The target is a bacterial acylphosphatase.

Target sequence: MAKTAFKGYLSGLVQGVGMRYSVSQVAKEIGVSGGYVRNLRDGRVEVYIEGDEERVEELKRILESNEVGTGQIEEVEGEWLEPQENLTEFEIRK

Starting nanobody, numbered sequentially rather than by an antibody scheme: QVKLEESGGGLVQAGRSLRLSCAASEHVEGEYYMGWFRQAPGKERESVAVINEDTDFQSYADSVKGRFTISRDNAKKTLYLQMNSLKPEDTAVYYCAAIYDVDWDSVSWGQGTQVTVSS

Predicted starting complex, target first:
Amino acid sequence: MAKTAFKGYLSGLVQGVGMRYSVSQVAKEIGVSGGYVRNLRDGRVEVYIEGDEERVEELKRILESNEVGTGQIEEVEGEWLEPQENLTEFEIRK
Amino acid sequence: QVKLEESGGGLVQAGRSLRLSCAASEHVEGEYYMGWFRQAPGKERESVAVINEDTDFQSYADSVKGRFTISRDNAKKTLYLQMNSLKPEDTAVYYCAAIYDVDWDSVSWGQGTQVTVSS
């Protein structure tokens, strides 16, 4: 039951296409412990995921395979972290 | 509730250009986006181009990069899509959208304008 976190940045046609909503829904279905998704002013979407390593890896894989929403995720950049925020829900942030 | 009316569609030969227009009844404040989406027969609707109403940041689908340009005229409350080097694959109904991305259920759609590109 290893806990981990992933902070990622989605590039492509990712804002204004329902990406934050879609990512939030998938995160809840997978059952990660918490996280957030927000739009950045540079056009990327920032995603932060905390939870069991297997569940965080599953959500990361779904993002990388562009299986989310009507947008186009062209690249996912990010890093693995120790859990930093201890979130208990997955939130859409502005 | 914003009302959107698209115009400028039609039949054109491949390699030619069209400019789509979308007249909006009002400009909605917040982190709204305006965008163009399209749906070809038998396919799902796809995103074409989106502009962030606050920052003017523009994003495009790979299939249209370098050929299509989204722009707006705030004084006229009009969104444009300049479509250059049109291909038969661009044939679709094009929809203008006002997008409240935080809550995807809050999208206002136009009625659509047909673009047909003949080879």

Every structure and binding outcome here is a computed prediction, with no measurement behind it.

Step 1 changes the binder's aspartate 54 to lysine, tryptophan 104 to aspartate and aspartate 105 to arginine. Asp54 forms a salt bridge with the target's Arg41; in CDR3, Trp104 lies against target Val17 and Gly18, while Asp105 has no steady partner. Is predicted binding worse or better?

Result: Better, and this becomes the incumbent, the best design so far. Lys54 loses the bridge, but Asp104 pairs with target Arg20 and hydrogen-bonds to Gly18's backbone, and Arg105 rests on Tyr21. A carboxylate plausibly suits this loop's backbone amides and nearby positive charge.

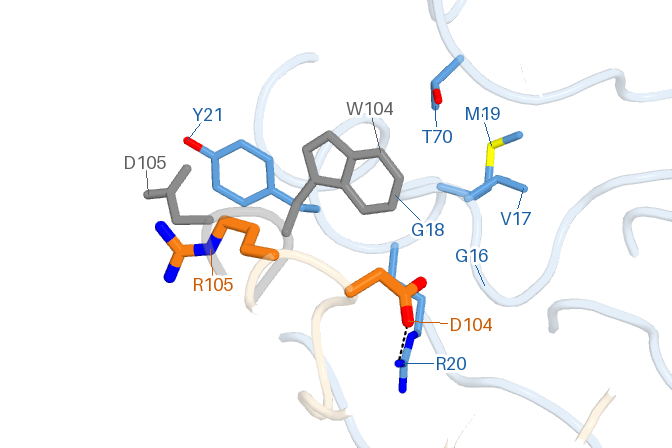
Tryptophan 104 to aspartate and aspartate 105 to arginine by target Gly18, Arg20 and Tyr21, with old side chains gray, new ones orange and the target blue. Each close-up shows one of several predicted models, with close polar atoms joined by dashes; the text goes by what most predictions agree on, which may be fewer bonds.

Step 2 changes phenylalanine 57 to isoleucine and serine 59 to leucine in CDR2. Phe57 touches target Asp42 and Gly43, and Ser59 touches Leu13. Does predicted binding rise?

Result: No, it falls sharply. The model cannot place the binder reliably, so contacts offer no explanation.

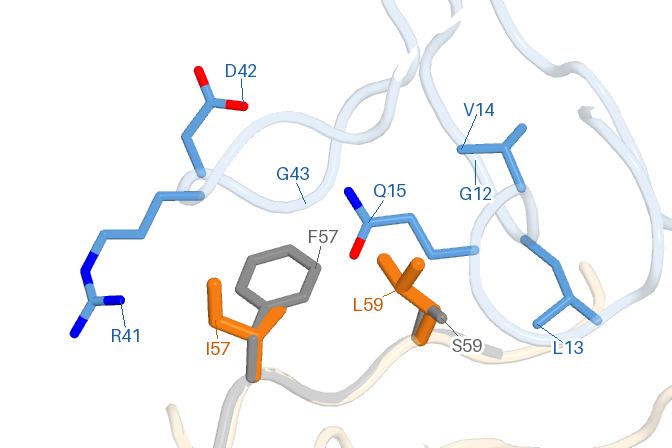
Phenylalanine 57 to isoleucine and serine 59 to leucine, overlaid on the earlier pose near target Leu13 and Gly43.

Step 3 repeats both substitutions and adds serine 106 to proline, at a CDR3 position without steady contact. Does this impair predicted binding?

Result: No, it improves, and all three are kept. Ile57 retains the phenylalanine's partners, and Leu59 reaches target Leu13 and Gln15. Binder Asp101 engages Arg20 and Asn39, while Arg105 leaves Tyr21. Proline alone separates this from step 2; having no steady contact, it may act by stiffening CDR3.

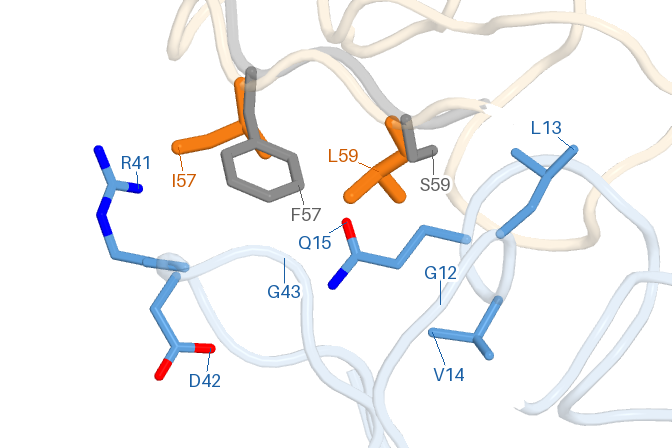
Phenylalanine 57 to isoleucine and serine 59 to leucine beside target Leu13, Gln15 and Gly43.

Step 4 changes tyrosine 33 to serine and aspartate 101 to glutamate. Tyr33, in CDR1, covers target Gln15 and Gly16 and hydrogen-bonds to Gln15 and Asn39; Asp101 holds Arg20 and Asn39. Is modelled binding worse or better?

Result: Far worse, and the binder shifts. Ser33 only grazes Gly16, and Glu101 keeps just a backbone bond to Arg20. Serine probably lacks reach, while glutamate's extra length may misplace the charge.

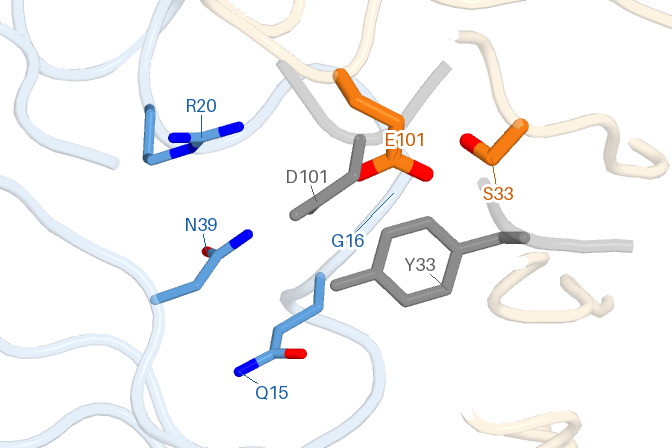
Tyrosine 33 to serine and aspartate 101 to glutamate near target Gln15, Arg20 and Asn39.

Step 5 changes leucine 59 to phenylalanine, aspartate 101 to valine and aspartate 103 to tyrosine. Leu59 sits on target Leu13 and Gln15, Asp101 bridges to Arg20, and Asp103 brushes it. Determine whether predicted binding rises.

Result: No, it falls steeply. Phe59 moves to Gly43, Val101 cannot form a salt bridge, and Tyr103 only skims Tyr21 and Ile92. Lost packing and lost charge may both contribute.

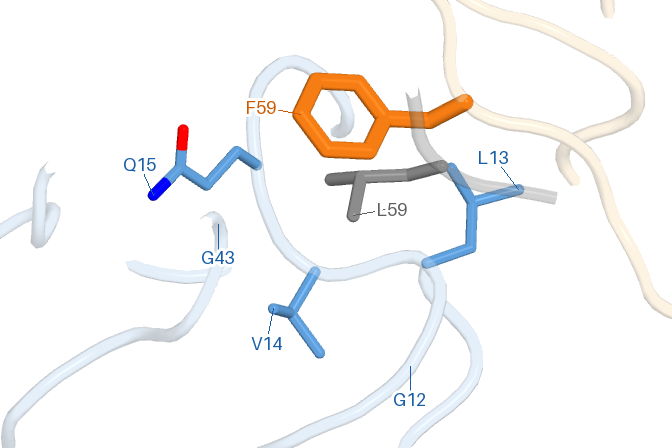
Leucine 59 to phenylalanine near target Leu13, Gln15 and Gly43.

Step 6 changes valine 50 to serine, threonine 55 to glutamate, leucine 59 to threonine and aspartate 104 to valine. Val50 and Leu59 meet target Leu13, Thr55 grazes Arg41, and Asp104 grips Gly18 and Arg20. Is expected binding impaired?

Result: Yes, severely, and no trustworthy pose emerges. Polar groups facing Leu13 and a hydrocarbon facing Arg20 are plausible mismatches.

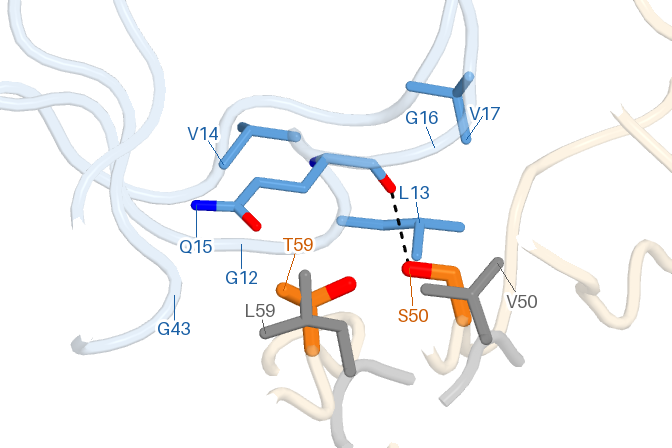
Valine 50 to serine and leucine 59 to threonine around target Leu13 and Gln15.

Step 7 changes threonine 55 to glutamate and valine 102 to glutamate. Thr55 lightly touches target Arg41, and Val102 brushes Arg20 and Lys94. Is predicted binding worse or better?

Result: Better, and both join the incumbent. Glu55 has no steady partner and Glu102 merely grazes Lys94. Binder Asp104 gains bonds to the Met19 and Arg20 backbone, while Tyr33 and Asp101 release Asn39. Added negative charge may suit this basic surface, though direct contacts explain little.

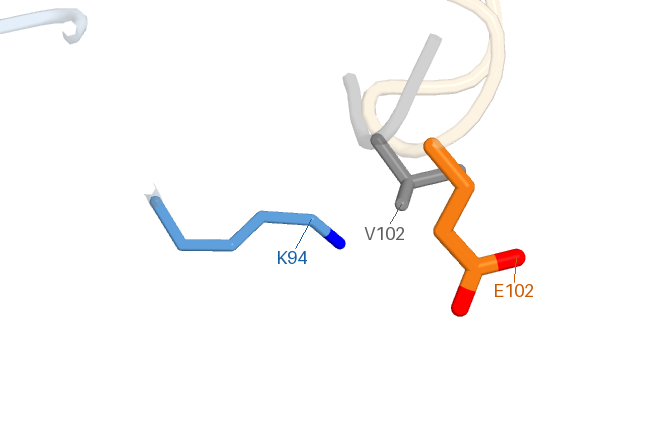
Valine 102 to glutamate beside target Lys94.

Step 8 changes leucine 59 to serine, aspartate 104 to glutamine and arginine 105 to leucine. Leu59 covers target Leu13 and Gln15, Asp104 bonds along the backbone from Gly18 to Tyr21 and pairs with Arg20, and Arg105 again rests on Tyr21. Does modelled binding rise?

Result: No, it drops greatly. Ser59 keeps only Leu13, Gln104 skims Tyr21, and Leu105 skims Val17. Binder Glu102 and Asp103 take over Arg20, but apparently a salt bridge cannot replace the backbone network.

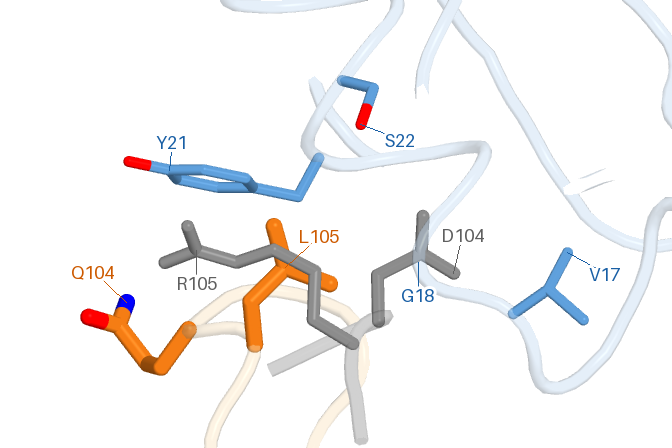
Aspartate 104 to glutamine and arginine 105 to leucine near target Val17 and Tyr21, with the old binder overlaid on the new pose.

Step 9 changes leucine 59 to valine, isoleucine 99 to proline and aspartate 101 to tyrosine. Leu59 meets target Leu13 and Gln15, Ile99 meets Gly16, and Asp101 pairs with Arg20 and Lys94. Does this impair predicted binding?

Result: Yes, heavily, with no dependable pose. Tyrosine removes a paired charge, and proline here may distort the base of CDR3.

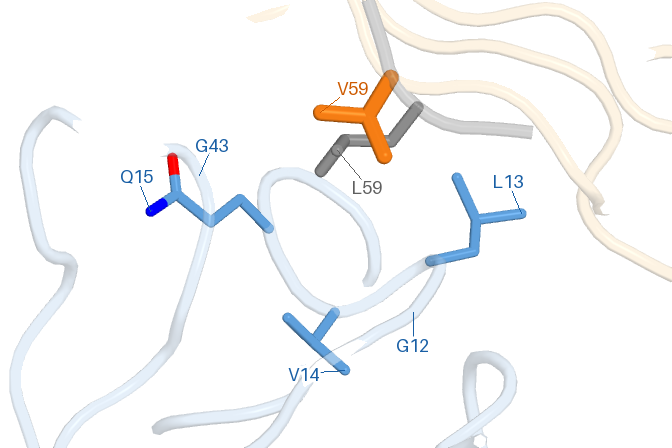
Leucine 59 to valine beside target Leu13 and Gln15.

Step 10 changes valine 28 to leucine, glycine 30 to serine, isoleucine 99 to serine and tyrosine 100 to aspartate. Only Ile99 has a steady contact, with target Gly16. Is expected binding worse or better?

Result: Better, and all four carry forward. Ser99 hydrogen-bonds to Gly16's backbone; the other three remain without steady partners. Binder Asp104 trades its Met19 and Arg20 backbone bonds for Gly16, Asp103 meets Tyr21, and Asp101 loses its Arg20 bridge. A small hydroxyl may suit glycine's exposed backbone, although no substitution is isolated.

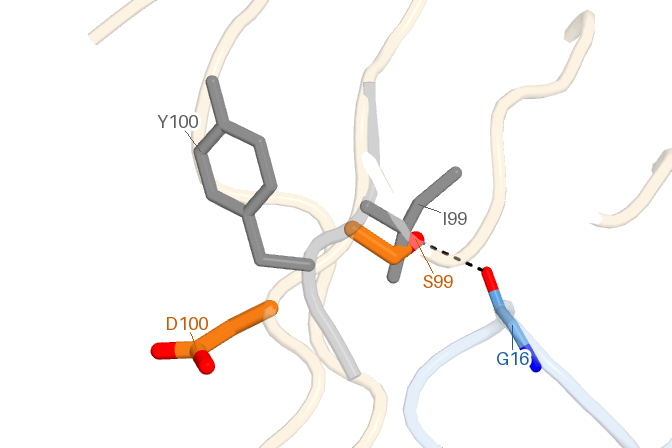
Isoleucine 99 to serine and tyrosine 100 to aspartate, with target Gly16.

Step 11 changes tyrosine 33 to serine, leucine 59 to serine and arginine 105 to aspartate. These cover target Gln15 and Gly16, Leu13 and Gln15, and Tyr21, respectively. Determine whether predicted binding rises.

Result: No, it falls sharply and the pose moves. Ser33 and Asp105 make only glancing contacts, Ser59 keeps just Leu13, and binder Ser99 loses Gly16. The shorter side chains probably leave the loop poorly supported.

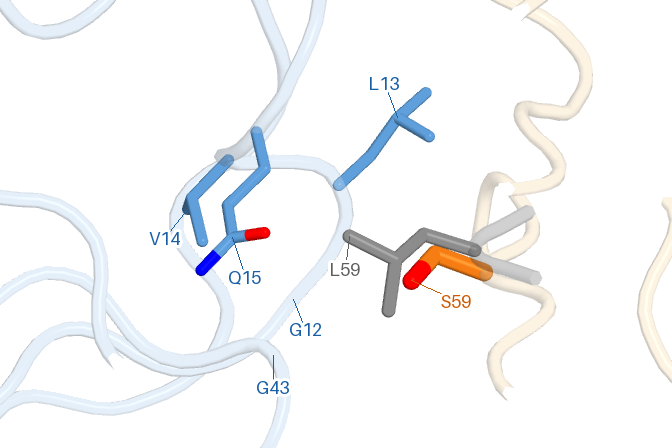
Leucine 59 to serine near target Leu13 and Gln15.

Step 12 changes tyrosine 33 to methionine, aspartate 100 to leucine, aspartate 101 to phenylalanine and aspartate 103 to asparagine. Tyr33 bonds to target Gln15, Asp100 has no steady partner, Asp101 pairs with Lys94, and Asp103 touches Tyr21. Is modelled binding impaired?

Result: Yes, plainly. Met33 still covers Gln15 and Gly16, Phe101 leans on Lys94, and Asn103 meets Tyr21 and Ile92. Packing survives, so the missing hydrogen bond and charges are likely costs.

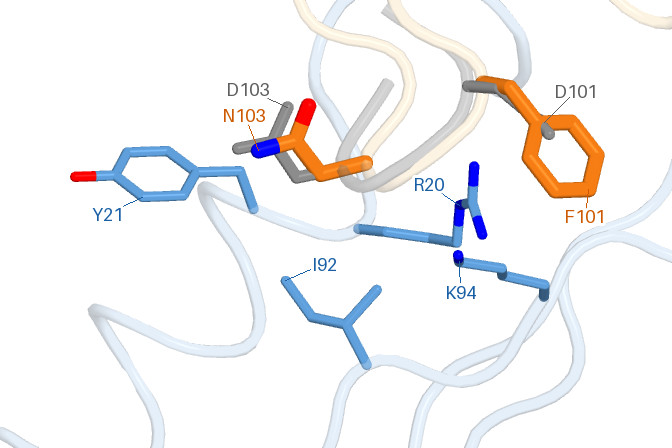
Aspartate 101 to phenylalanine and aspartate 103 to asparagine near target Tyr21, Ile92 and Lys94.

Step 13 changes leucine 59 to tyrosine and arginine 105 to glycine. Leu59 lies against target Leu13 and Gln15, Arg105 against Tyr21. Is predicted binding worse or better?

Result: Far worse, with no reliable placement. The ring may fit poorly, and glycine may loosen CDR3.

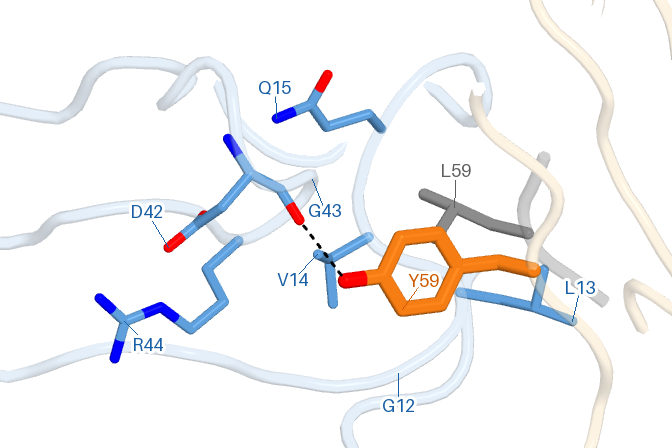
Leucine 59 to tyrosine near target Leu13 and Gln15.

Step 14 changes serine 99 to threonine, aspartate 101 to asparagine and proline 106 to aspartate. Ser99 bonds to target Gly16, Asp101 pairs with Lys94, and Pro106 now touches Val17. Does expected binding rise?

Result: No, it falls a long way. Thr99 keeps the bond, Asn101 exchanges the bridge for hydrogen bonds to Arg20 and Asn39, and Asp106 leaves Val17. Losing proline's rigidity may matter, as step 3 suggests.

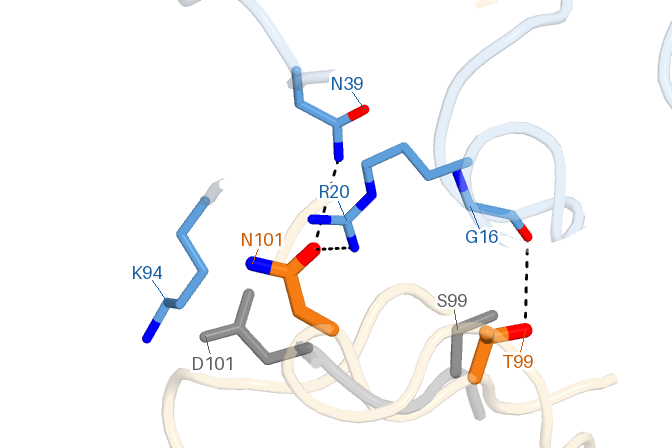
Serine 99 to threonine and aspartate 101 to asparagine near target Gly16, Arg20 and Lys94.

Step 15 changes tyrosine 33 to isoleucine, valine 50 to isoleucine, isoleucine 57 to valine and serine 99 to leucine. Tyr33 and Ser99 bond to target Gln15 and Gly16, Val50 touches Leu13, and Ile57 touches Arg41 and Gly43. Does this impair predicted binding?

Result: Yes, greatly. Ile33 loses contact, Ile50 and Leu99 lie against Gly16, and Val57 moves to Asp42. Both hydrogen bonds vanish and binder Lys54 approaches the like-charged Arg41, probably compounding the loss.

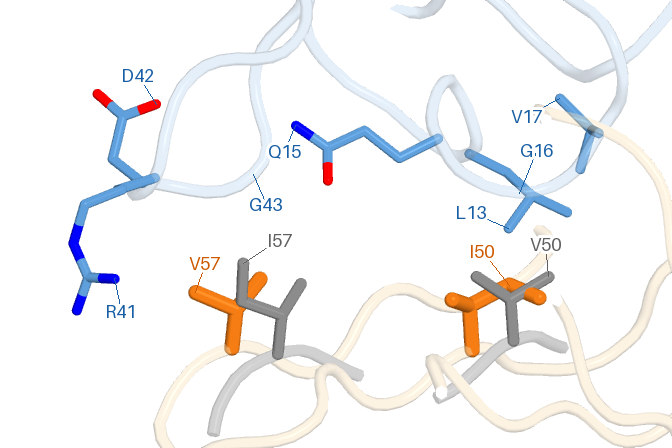
Valine 50 to isoleucine and isoleucine 57 to valine near target Leu13, Gly16 and Asp42.

Step 16 changes tyrosine 32 to phenylalanine and aspartate 104 to threonine. Tyr32 grazes target Gln15 and Asn39; Asp104 bonds to Gly16, Val17, Gly18, Arg20 and Asn39. Is modelled binding worse or better?

Result: Far worse. Phe32 has no steady partner, and Thr104 touches Gly18 and Arg20 but keeps only a backbone bond to Gly18. The missing carboxylate is the likelier cause.

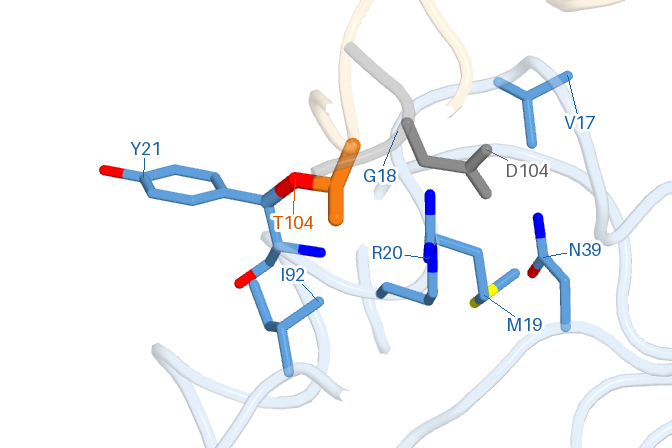
Aspartate 104 to threonine beside target Gly18, Arg20 and Asn39.

Step 17 changes tyrosine 32 to alanine, tyrosine 33 to leucine, leucine 59 to histidine and aspartate 101 to tyrosine. Tyr32 brushes target Gln15, Tyr33 bonds to it, Leu59 covers it and Leu13, and Asp101 pairs with Lys94. Determine whether predicted binding rises.

Result: No, it falls steeply. Ala32 has no steady contact, Leu33 packs without bonding, and Tyr101 loses the bridge. His59 gains a bond to Gly12's backbone, apparently too little to compensate.

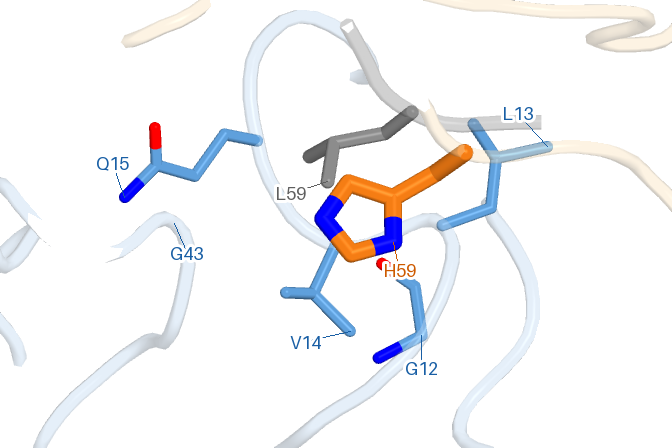
Leucine 59 to histidine beside target Gly12 and Leu13.

The best design comes from step 10, carries the substitutions of steps 1, 3 and 7, and is predicted to bind far better than the start, with a confidently modelled interface.

Final sequence: QVKLEESGGGLVQAGRSLRLSCAASEHLESEYYMGWFRQAPGKERESVAVINEKEDIQLYADSVKGRFTISRDNAKKTLYLQMNSLKPEDTAVYYCAASDDEDDRPVSWGQGTQVTVSS

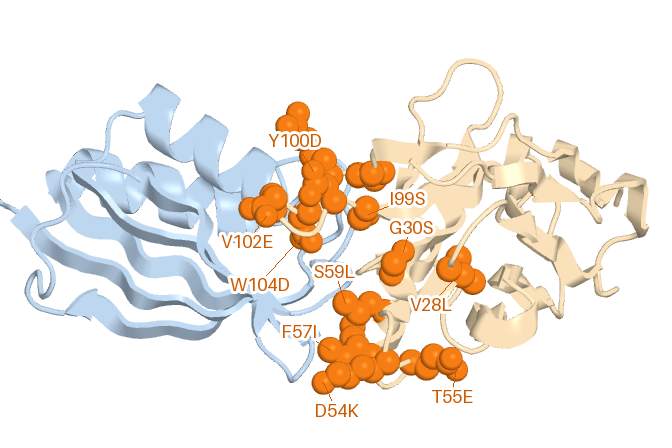
The final complex, with the target pale blue, the binder pale orange and substituted side chains as orange spheres.

What does this target want? The predictions favor a binder that grips its Gly16 to Tyr21 stretch: a short carboxylate at 104 for the backbone and Arg20, a small hydroxyl at 99 for Gly16, arginine at 105 against Tyr21, and proline at 106 beside Val17. Acidic residues at 101 and 102 meet Lys94, and tyrosine at 33 both covers and bonds to Gln15.

They also favor medium aliphatic side chains alongside: Val50 and Leu59 on target Leu13, and Ile57 on Arg41 and Gly43, the latter two succeeding only with Pro106. The binder's framework adds Phe37 and Ser47 on Val17, Asp62 bonded to Gln72, and Lys65 paired with Glu74. The predictions argue against neutralizing Asp104 or Asp101, replacing Tyr33, and putting a ring at 59, though these changes were only ever tried in combination with others.